# Stepwise mutation of a nanobody against a DUF3006 protein

The target was a DUF3006 domain-containing protein from Lachnospiraceae.

Target sequence: MNIAEGTMAVIDRIEDGIVTVELEDETIVHWKKEEMPEGIKEGYVLCYQKGQWVIDMAAYEKRKREIEEMLFDFFD

Starting nanobody, numbered sequentially along the chain: QVQLVESGGGLVQAGGSLRLSCAASGSISNIISMGWYRQAPGKERELVAAILSNGRIEYADSVKGRFTISRDNAKNTVYLQMNSLKPEDTAVYYCNFGQLDLRRLNPSLEYYWGKGTPVTVSS

Modelled complex:
């Protein structure tokens, strides 16, 4: 599968040396853990850059904050 | 799997105090809410107190000024200090954690419940 530069994904699962990710178009794909950056965790955001997945912590924190704020507004 | 363990319930005379504790066992992240509910026999479960991850606190009107919720985030533990207890406070008290699941683009909330700790307030 060809992954475009700058493609974002979220990590669904890390199990038995396989990393399952959901791409921004909702496609579910699997990668070998060896092809992933160090320090990945389920729920992290990845960005595809120069042939490699890179953890995007700023995107992760921004996404988490935005979702939390929407949920807190709902509880009001 | 995350399990919630309540403690601190029991029998107390009206006007007395109890302190409930609830700790999560297992690994849990992205907790968005921690709270306490109670259920008396024949009644529906009702919210007693909740604390949100942004620090906002909610109390049922019936307990305001008497109960205080607090948390220790390092221990994933929530507490309920119950003062000036009344017979009407008699119930099984359940703790509840809400967890935000960010593993999909369409995120979800997971709720965990404790087994409950009985509180009896005698007159």
């Amino acid at each position: 599968m060809n992954i475009a530069e700058g493609t974002m994904a979220v990590i669904d699962r890390i199990e038995d040396g396989i990393v399952t990710v959901e791409l921004e178009d909702e496609t579910i794909v699997h990668w070998k853990k060896e092809e992933m950056p160090e320090g990945i965790k389920e729920g992290y955001v990845l960005c595809y850059q120069k042939g490699q997945w890179v953890i995007d912590m700023a995107a992760y924190e921004k996404r988490k904050r935005e979702i939390e704020e929407m949920l807190f507004d709902f509880f009001d | 799997q995350v399990q919630l363990v309540e403690s601190g319930g029991g029998l107390v005379q009206a006007g007395g105090s109890l302190r409930l504790s609830c700790a999560a066992s297992g690994s849990i992240s992205n907790i968005i809410s921690m709270g306490w509910y109670r259920q008396a026999p024949g009644k529906e479960r009702e919210l007693v107190a909740a604390i949100l991850s942004n620090g906002r606190i909610e109390y049922a009107d019936s307990v305001k000024g008497r109960f205080t919720i607090s948390r220790d985030n390092a221990k994933n533990t929530v507490y309920l200090q119950m003062n000036s207890l009344k017979p009407e406070d008699t119930a099984v008290y359940y703790c509840n954690f809400g967890q935000l699941d960010l593993r999909r683009l369409n995120p979800s909330l997971e709720y965990y419940w404790g087994k409950g700790t009985p509180v009896t307030v005698s007159s």

All structures were modelled, and all effects on binding were predicted from those models rather than measured.

## 1. L52T and L109Y

In the starting design, Leu52 (CDR2) packed against the target's Phe72 and Phe75, and Leu109 (CDR3) against its Leu71. With L52T and L109Y, binding was predicted to be poorer, and the starting design remained the current lead.

Tyr109 still met Leu71, but the shorter Thr52 reached only Phe75, and binder Asn54 also lost Phe72. Reduced cover of this nonpolar helix face may have contributed, although the mutations were not separated.

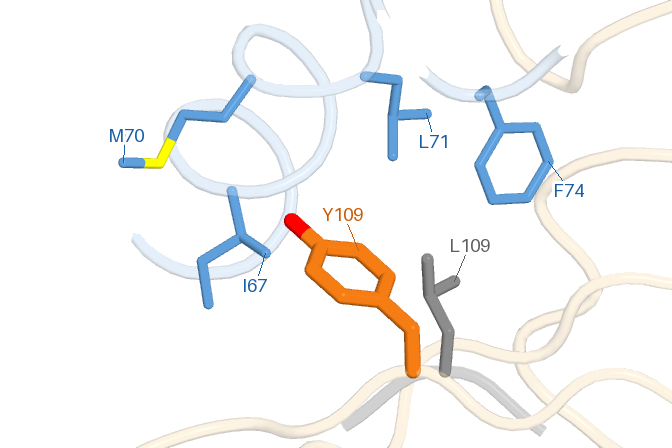
L109Y near target Ile67, Met70, Leu71 and Phe74, with the old side chain gray, the new one orange and the target's residues blue. Only one of the repeated predictions is pictured each time, with dashes for its possible hydrogen bonds; a bond that most other predictions lack is treated as absent in the text.

## 2. R104L

Arg104 (CDR3) lay against the target's Asp12 and Glu22, and its backbone hydrogen-bonded to target Arg63. Swapping in R104L gave a weaker predicted binder, which was set aside.

The model could not place Leu104 reliably. Leucine offers no charge to offset the acidic side chains, a plausible reason for the loss.

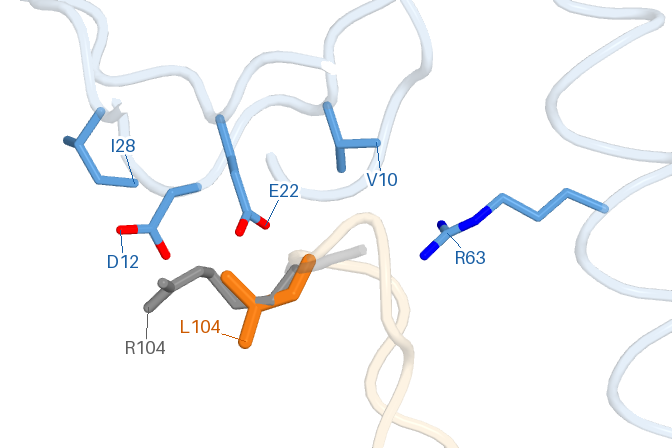
R104L with target Val10, Asp12, Glu22, Ile28 and Arg63.

## 3. L102I

Leu102 (CDR3) nestled against target Tyr60, Arg63 and Lys64, with a backbone hydrogen bond to Arg63. Relative to the current lead, L102I was computed to be far worse and was dropped.

The position of Ile102 was uncertain. Because isoleucine matches leucine in size but branches nearer the backbone, the site probably depended on shape.

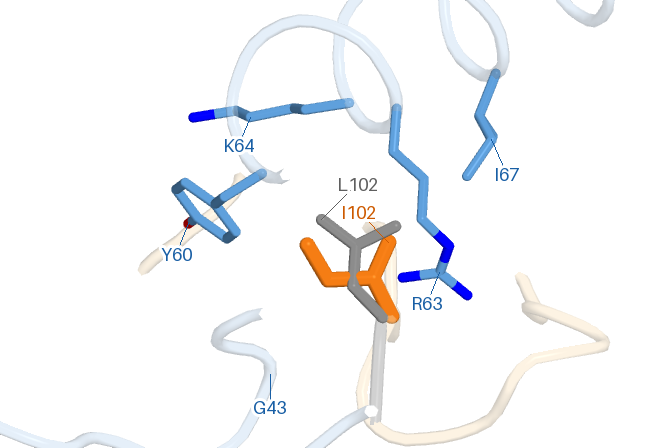
L102I with target Tyr60, Arg63, Lys64 and Ile67.

## 4. L105V and L109V

In CDR3, Leu105 touched target Val10, Glu22 and Glu24 and made backbone hydrogen bonds to Glu22 and Arg63, while Leu109 touched Leu71. The prediction for L105V with L109V was enhanced binding, and this design became the current lead.

Val105 kept the backbone bonds and packed only on Glu22, Val109 retained Leu71, and binder Asn106 gained a hydrogen bond to target Glu26. Valine favors an extended backbone and may have settled the loop against the target's strand, but neither mutation could be credited alone.

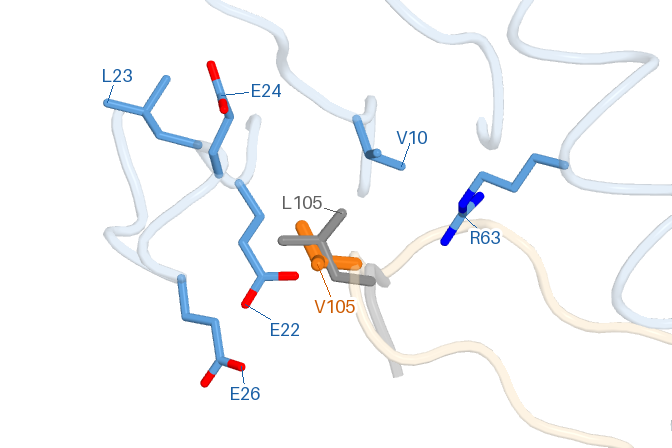
L105V with target Val10, Glu22, Glu24, Glu26 and Arg63.

## 5. L100Y and L102F

Leu100 (CDR3) rested on target Lys64 and Ile67, and Leu102 on Tyr60 and Lys64. When L100Y and L102F were made, expected binding was far poorer, and the pair was discarded.

Tyr100 touched only Ile67. Phe102 kept Lys64 and the backbone bond to Arg63 but lost Tyr60, and binder Arg104 came off Glu22. The added rings may have been too bulky for the loop to sit as before.

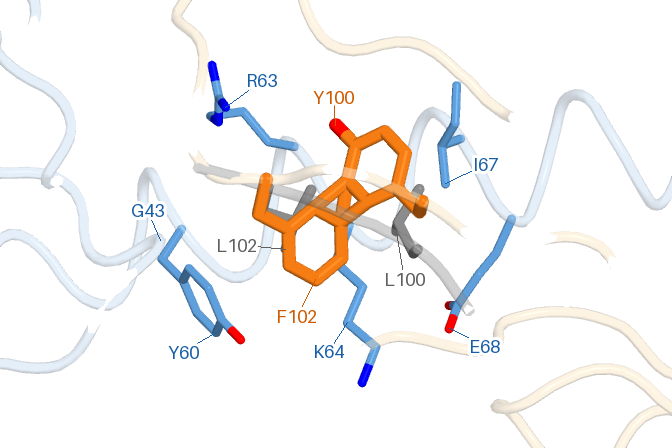
L102F and L100Y with target Tyr60, Arg63, Lys64 and Ile67.

## 6. R56E

Arg56 (CDR2) formed a salt bridge with target Asp76 and a hydrogen bond to the Phe75 backbone. Introducing R56E left the nanobody predicted to bind much like the current lead, which was retained.

Glu56 lost these interactions and put a negative charge near Asp76. The salt bridge apparently mattered little, perhaps because Asp76 is the last residue of the target chain and likely mobile.

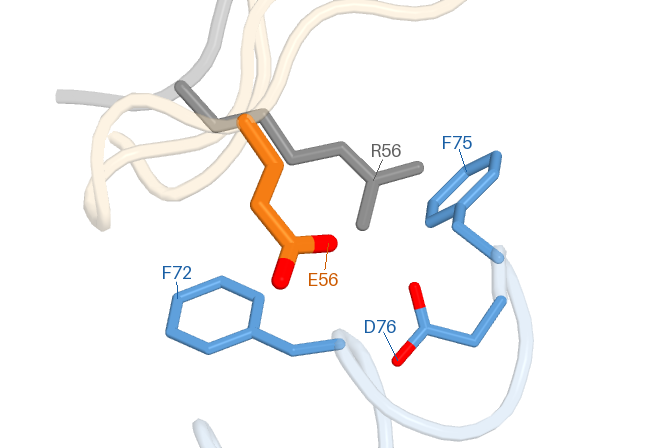
R56E with target Phe72, Phe75 and Asp76.

## 7. N30W and L100W

Asn30 (CDR1) hydrogen-bonded to target Lys64, and Leu100 packed on Lys64 and Ile67. Against the current lead, N30W with L100W was modelled as roughly equivalent and was not adopted.

Trp30 spread over Lys64, Ile67 and Glu68, and Trp100 reached Ile67 and Met70. Binder Leu52 shifted from Phe72 to Leu71 and Phe74, and Ile32 lost Glu68, so the new packing may simply have replaced the old.

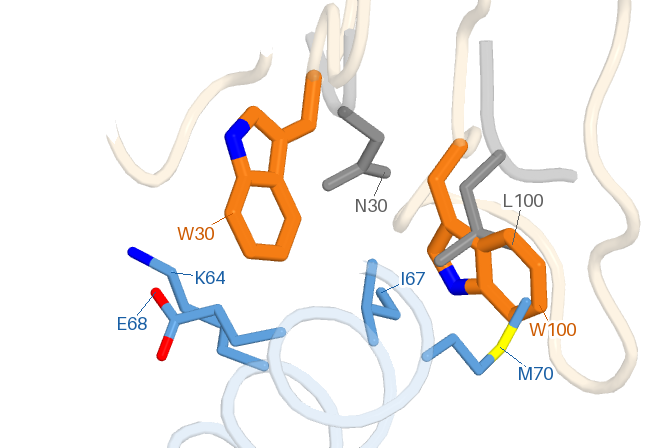
N30W and L100W with target Lys64, Ile67, Glu68 and Met70, the old binder overlaid on the new pose.

## 8. S53F

Ser53 (CDR2) only grazed target Glu68 and Phe72. The prediction for S53F was reduced binding, and the mutation was rejected.

Phe53 packed against Glu68 and Phe72, so the contacts did not explain the decline. One possibility was that the ring shielded the Glu68 carboxylate from water without offering it a polar partner.

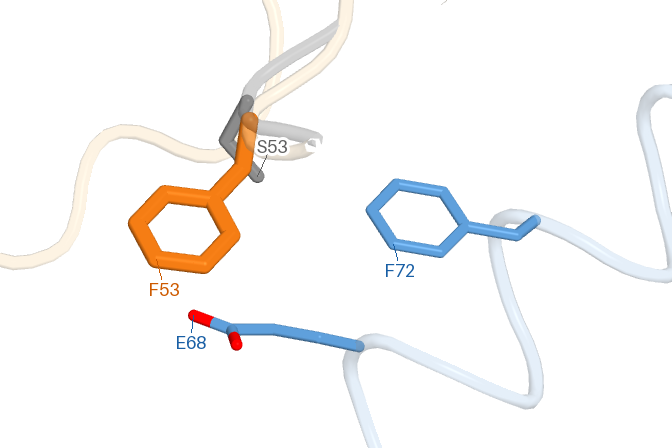
S53F with target Glu68 and Phe72.

## 9. L52Q and L102Y

Leu52 touched target Phe72, while Leu102 touched Tyr60 and Lys64. With L52Q and L102Y in place, binding was expected to be poorer, so the current lead stood.

Gln52 stayed on Phe72. Tyr102 kept Lys64 and the backbone bond to Arg63, but traded Tyr60 for Ile67 and a hydrogen bond to Glu68. Binder Ile32 lost Glu68 and Leu71. As in step 5, a ring at 102 left Tyr60, a possible shared cause.

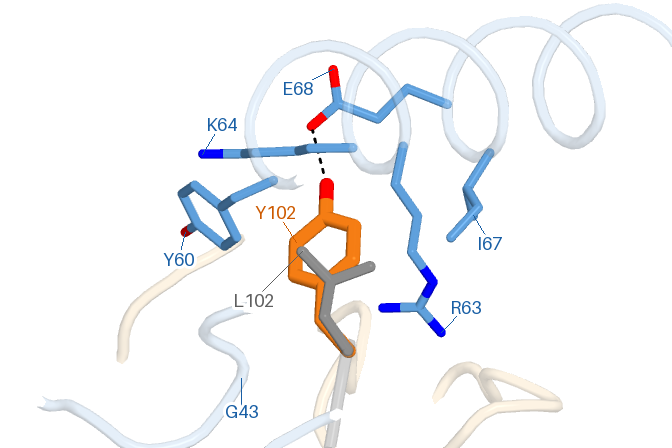
L102Y with target Tyr60, Arg63, Lys64, Ile67 and Glu68.

## 10. V105S

Val105 packed on target Glu22, and its backbone bonded to Glu22 and Arg63. Substituting V105S produced a weaker predicted binder, and valine was kept.

Ser105 held the backbone bond to Glu22 and added hydrogen bonds to Glu22 and the Leu23 backbone, but lost the packing and the bond to Arg63. The new polar contacts apparently did not make up for these losses.

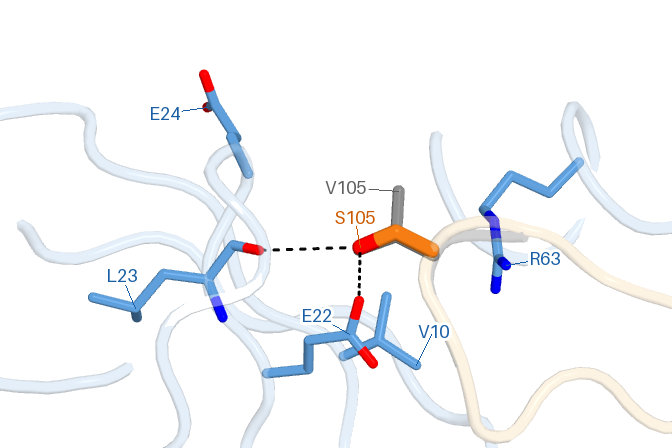
V105S with target Val10, Glu22, Leu23, Glu24 and Arg63.

## 11. S53N and V109I

Ser53 sat at the fringe of target Glu68 and Phe72, and Val109 packed on Leu71. Compared with the current lead, S53N with V109I was computed to be about equal and was not carried forward.

Asn53 remained peripheral, Ile109 added Ile67, and binder Pro107 gained Arg63. Binder Ile32 lost Glu68 and Arg104 lost its packing on Glu22, so small gains and losses may have cancelled.

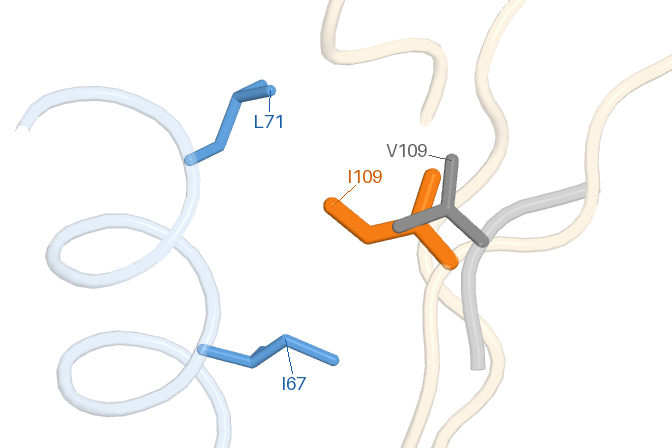
V109I with target Ile67 and Leu71.

## 12. L52K and P107I

Leu52 contacted target Phe72, and Pro107 (CDR3) contacted Ile67. The prediction for L52K with P107I was little effect on binding, and the current lead was unchanged.

Lys52 made no lasting contact, binder Ile32 lost Leu71, and Ile107 packed on Arg63 as well as Ile67. Either leucine at 52 was dispensable or Ile107 compensated for its removal.

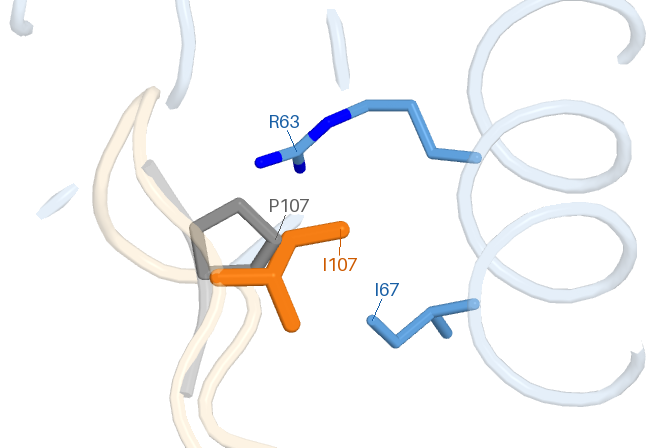
P107I with target Arg63 and Ile67.

## 13. R103L

Arg103 (CDR3) lay against target Asp12 and Glu42, forming a salt bridge with Glu42. Once R103L was made, predicted binding was far poorer, and arginine was retained.

Leu103 still touched Glu42 but lost Asp12 and the salt bridge, and new packing elsewhere did not compensate. Together with step 2, this suggested that the target's acidic patch needed positively charged partners.

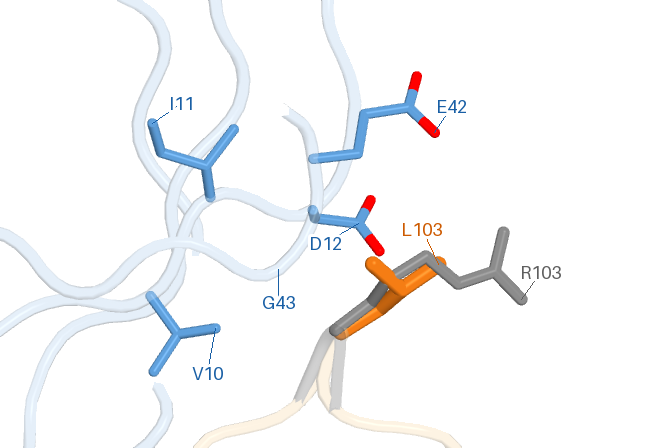
R103L with target Val10, Ile11, Asp12, Glu42 and Gly43.

## 14. G98L

Gly98, at the base of CDR3, had no persistent contact with the target. Swapping in G98L gave a stronger predicted binder, which became the current lead.

Leu98 packed on target Phe75, as did binder Ser33. The added side chain probably filled a gap beside the nonpolar face of the helix, and it may also have stiffened the loop.

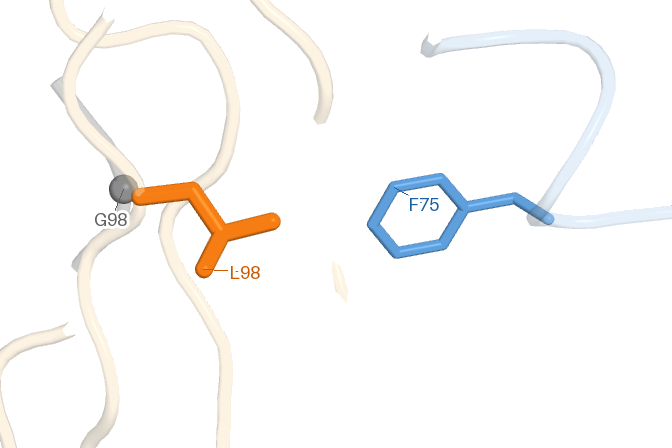
G98L with target Phe75.

## 15. L102Y

In the current lead, Leu102 packed on target Tyr60, Arg63 and Lys64. Relative to that design, L102Y alone was modelled as worse and was dropped.

Tyr102 kept Lys64 and the backbone bond to Arg63, and again reached Ile67 and hydrogen-bonded to Glu68. It gave up packing on Tyr60 and Arg63, and binder Asn30 lost its bond to Lys64. This isolated the cost of tyrosine and supported a site shaped for leucine.

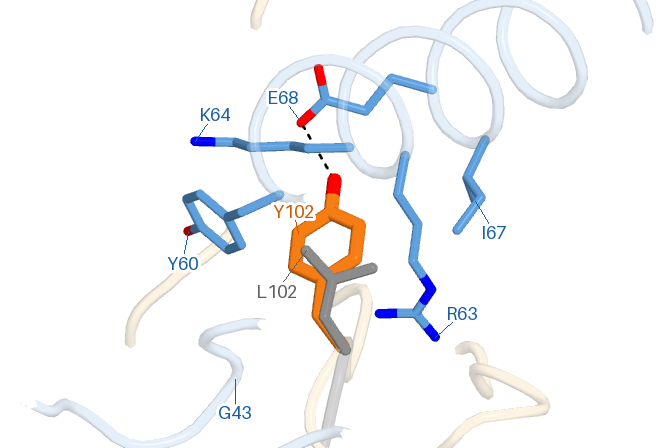
L102Y with target Tyr60, Arg63, Lys64, Ile67 and Glu68.

## 16. E58K and V109L

Glu58 (CDR2) sat near the similarly charged target Asp76, and Val109 packed on Leu71. The prediction for E58K with V109L was greatly enhanced binding, and the design became the current lead.

Lys58 lay across Phe72 and Phe75, while the restored Leu109 only brushed Ile67 and Leu71. Binder Ile32 gained Ile67, Leu52 gained Leu71 and framework Leu47 gained Phe75, although Asn30, Ser33 and Asn54 lost contacts.

Lysine removed a repulsion, and its long chain suits aromatic rings. Since a like charge near Asp76 cost little in step 6, the new packing may have mattered more, though E58K was not tested alone.

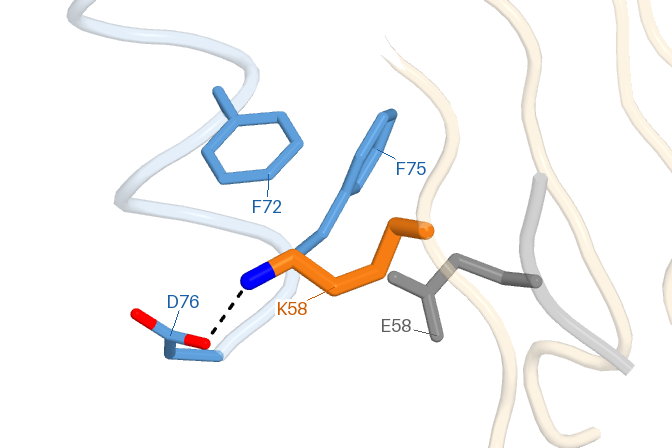
E58K with target Phe72, Phe75 and Asp76.

## 17. N54T and L100W

Asn54 (CDR2) packed on target Glu68 and bonded to it through the backbone, while Leu100 touched Lys64 and Ile67. With N54T and L100W, binding was expected to be far poorer, and the pair was rejected.

Thr54 bonded to Glu68 through its side chain instead, and Trp100 exchanged Lys64 for Met70. Binder Ile32 lost Glu68, and Leu102 lost its packing on Arg63. Trp100 had been tolerated alongside Trp30 in step 7, so the cause may have been Thr54 or a poorer fit of tryptophan in this design.

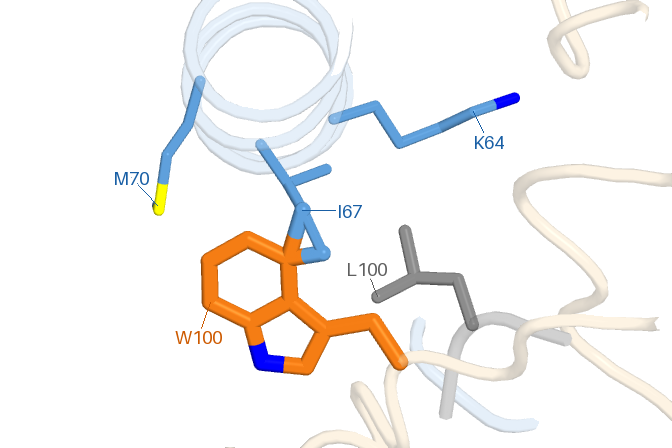
L100W with target Lys64, Ile67 and Met70.

## 18. Final design and target preferences

The best design came from step 16 and differed from the start by E58K, G98L and L105V. It was predicted to bind far better than the starting nanobody, with a confidently modelled interface.

Final sequence: QVQLVESGGGLVQAGGSLRLSCAASGSISNIISMGWYRQAPGKERELVAAILSNGRIKYADSVKGRFTISRDNAKNTVYLQMNSLKPEDTAVYYCNFLQLDLRRVNPSLEYYWGKGTPVTVSS

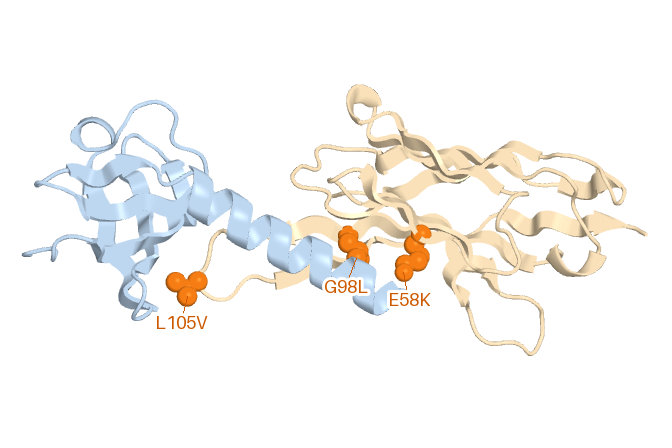
The final complex, with the target pale blue, the binder pale orange and the side chains that differ from the start as orange spheres.

The predictions favored a CDR3 closely matched to the target's acidic patch and neighboring helix. Binder positions 103 and 104 favored arginine, which in the final model formed salt bridges with target Glu42 and Asp12, respectively. Position 102 favored leucine against Tyr60 and Arg63. Position 105 suited valine, with its backbone bonded to Glu22 and Arg63, while binder Asn106 reached Glu26.

Along the helix, the predictions favored aliphatic cover of target Ile67, Leu71, Phe72 and Phe75. Binder Ile32, Leu47, Leu52, Leu100 and the chain of Lys58 supplied much of it, together with Leu98, which finally rested on Leu71. Binder Ser53 and Asn54 provided polar partners for target Glu68. The charge at position 56 and the choice of aliphatic residue at 109 appeared to matter little.

The predictions disfavored replacing Arg103 or Arg104 with leucine, placing isoleucine or an aromatic ring at 102, and introducing serine at 105 or phenylalanine at 53. No design with an aromatic residue at 100 improved on its lead, and extra contacts alone did not ensure better predicted binding.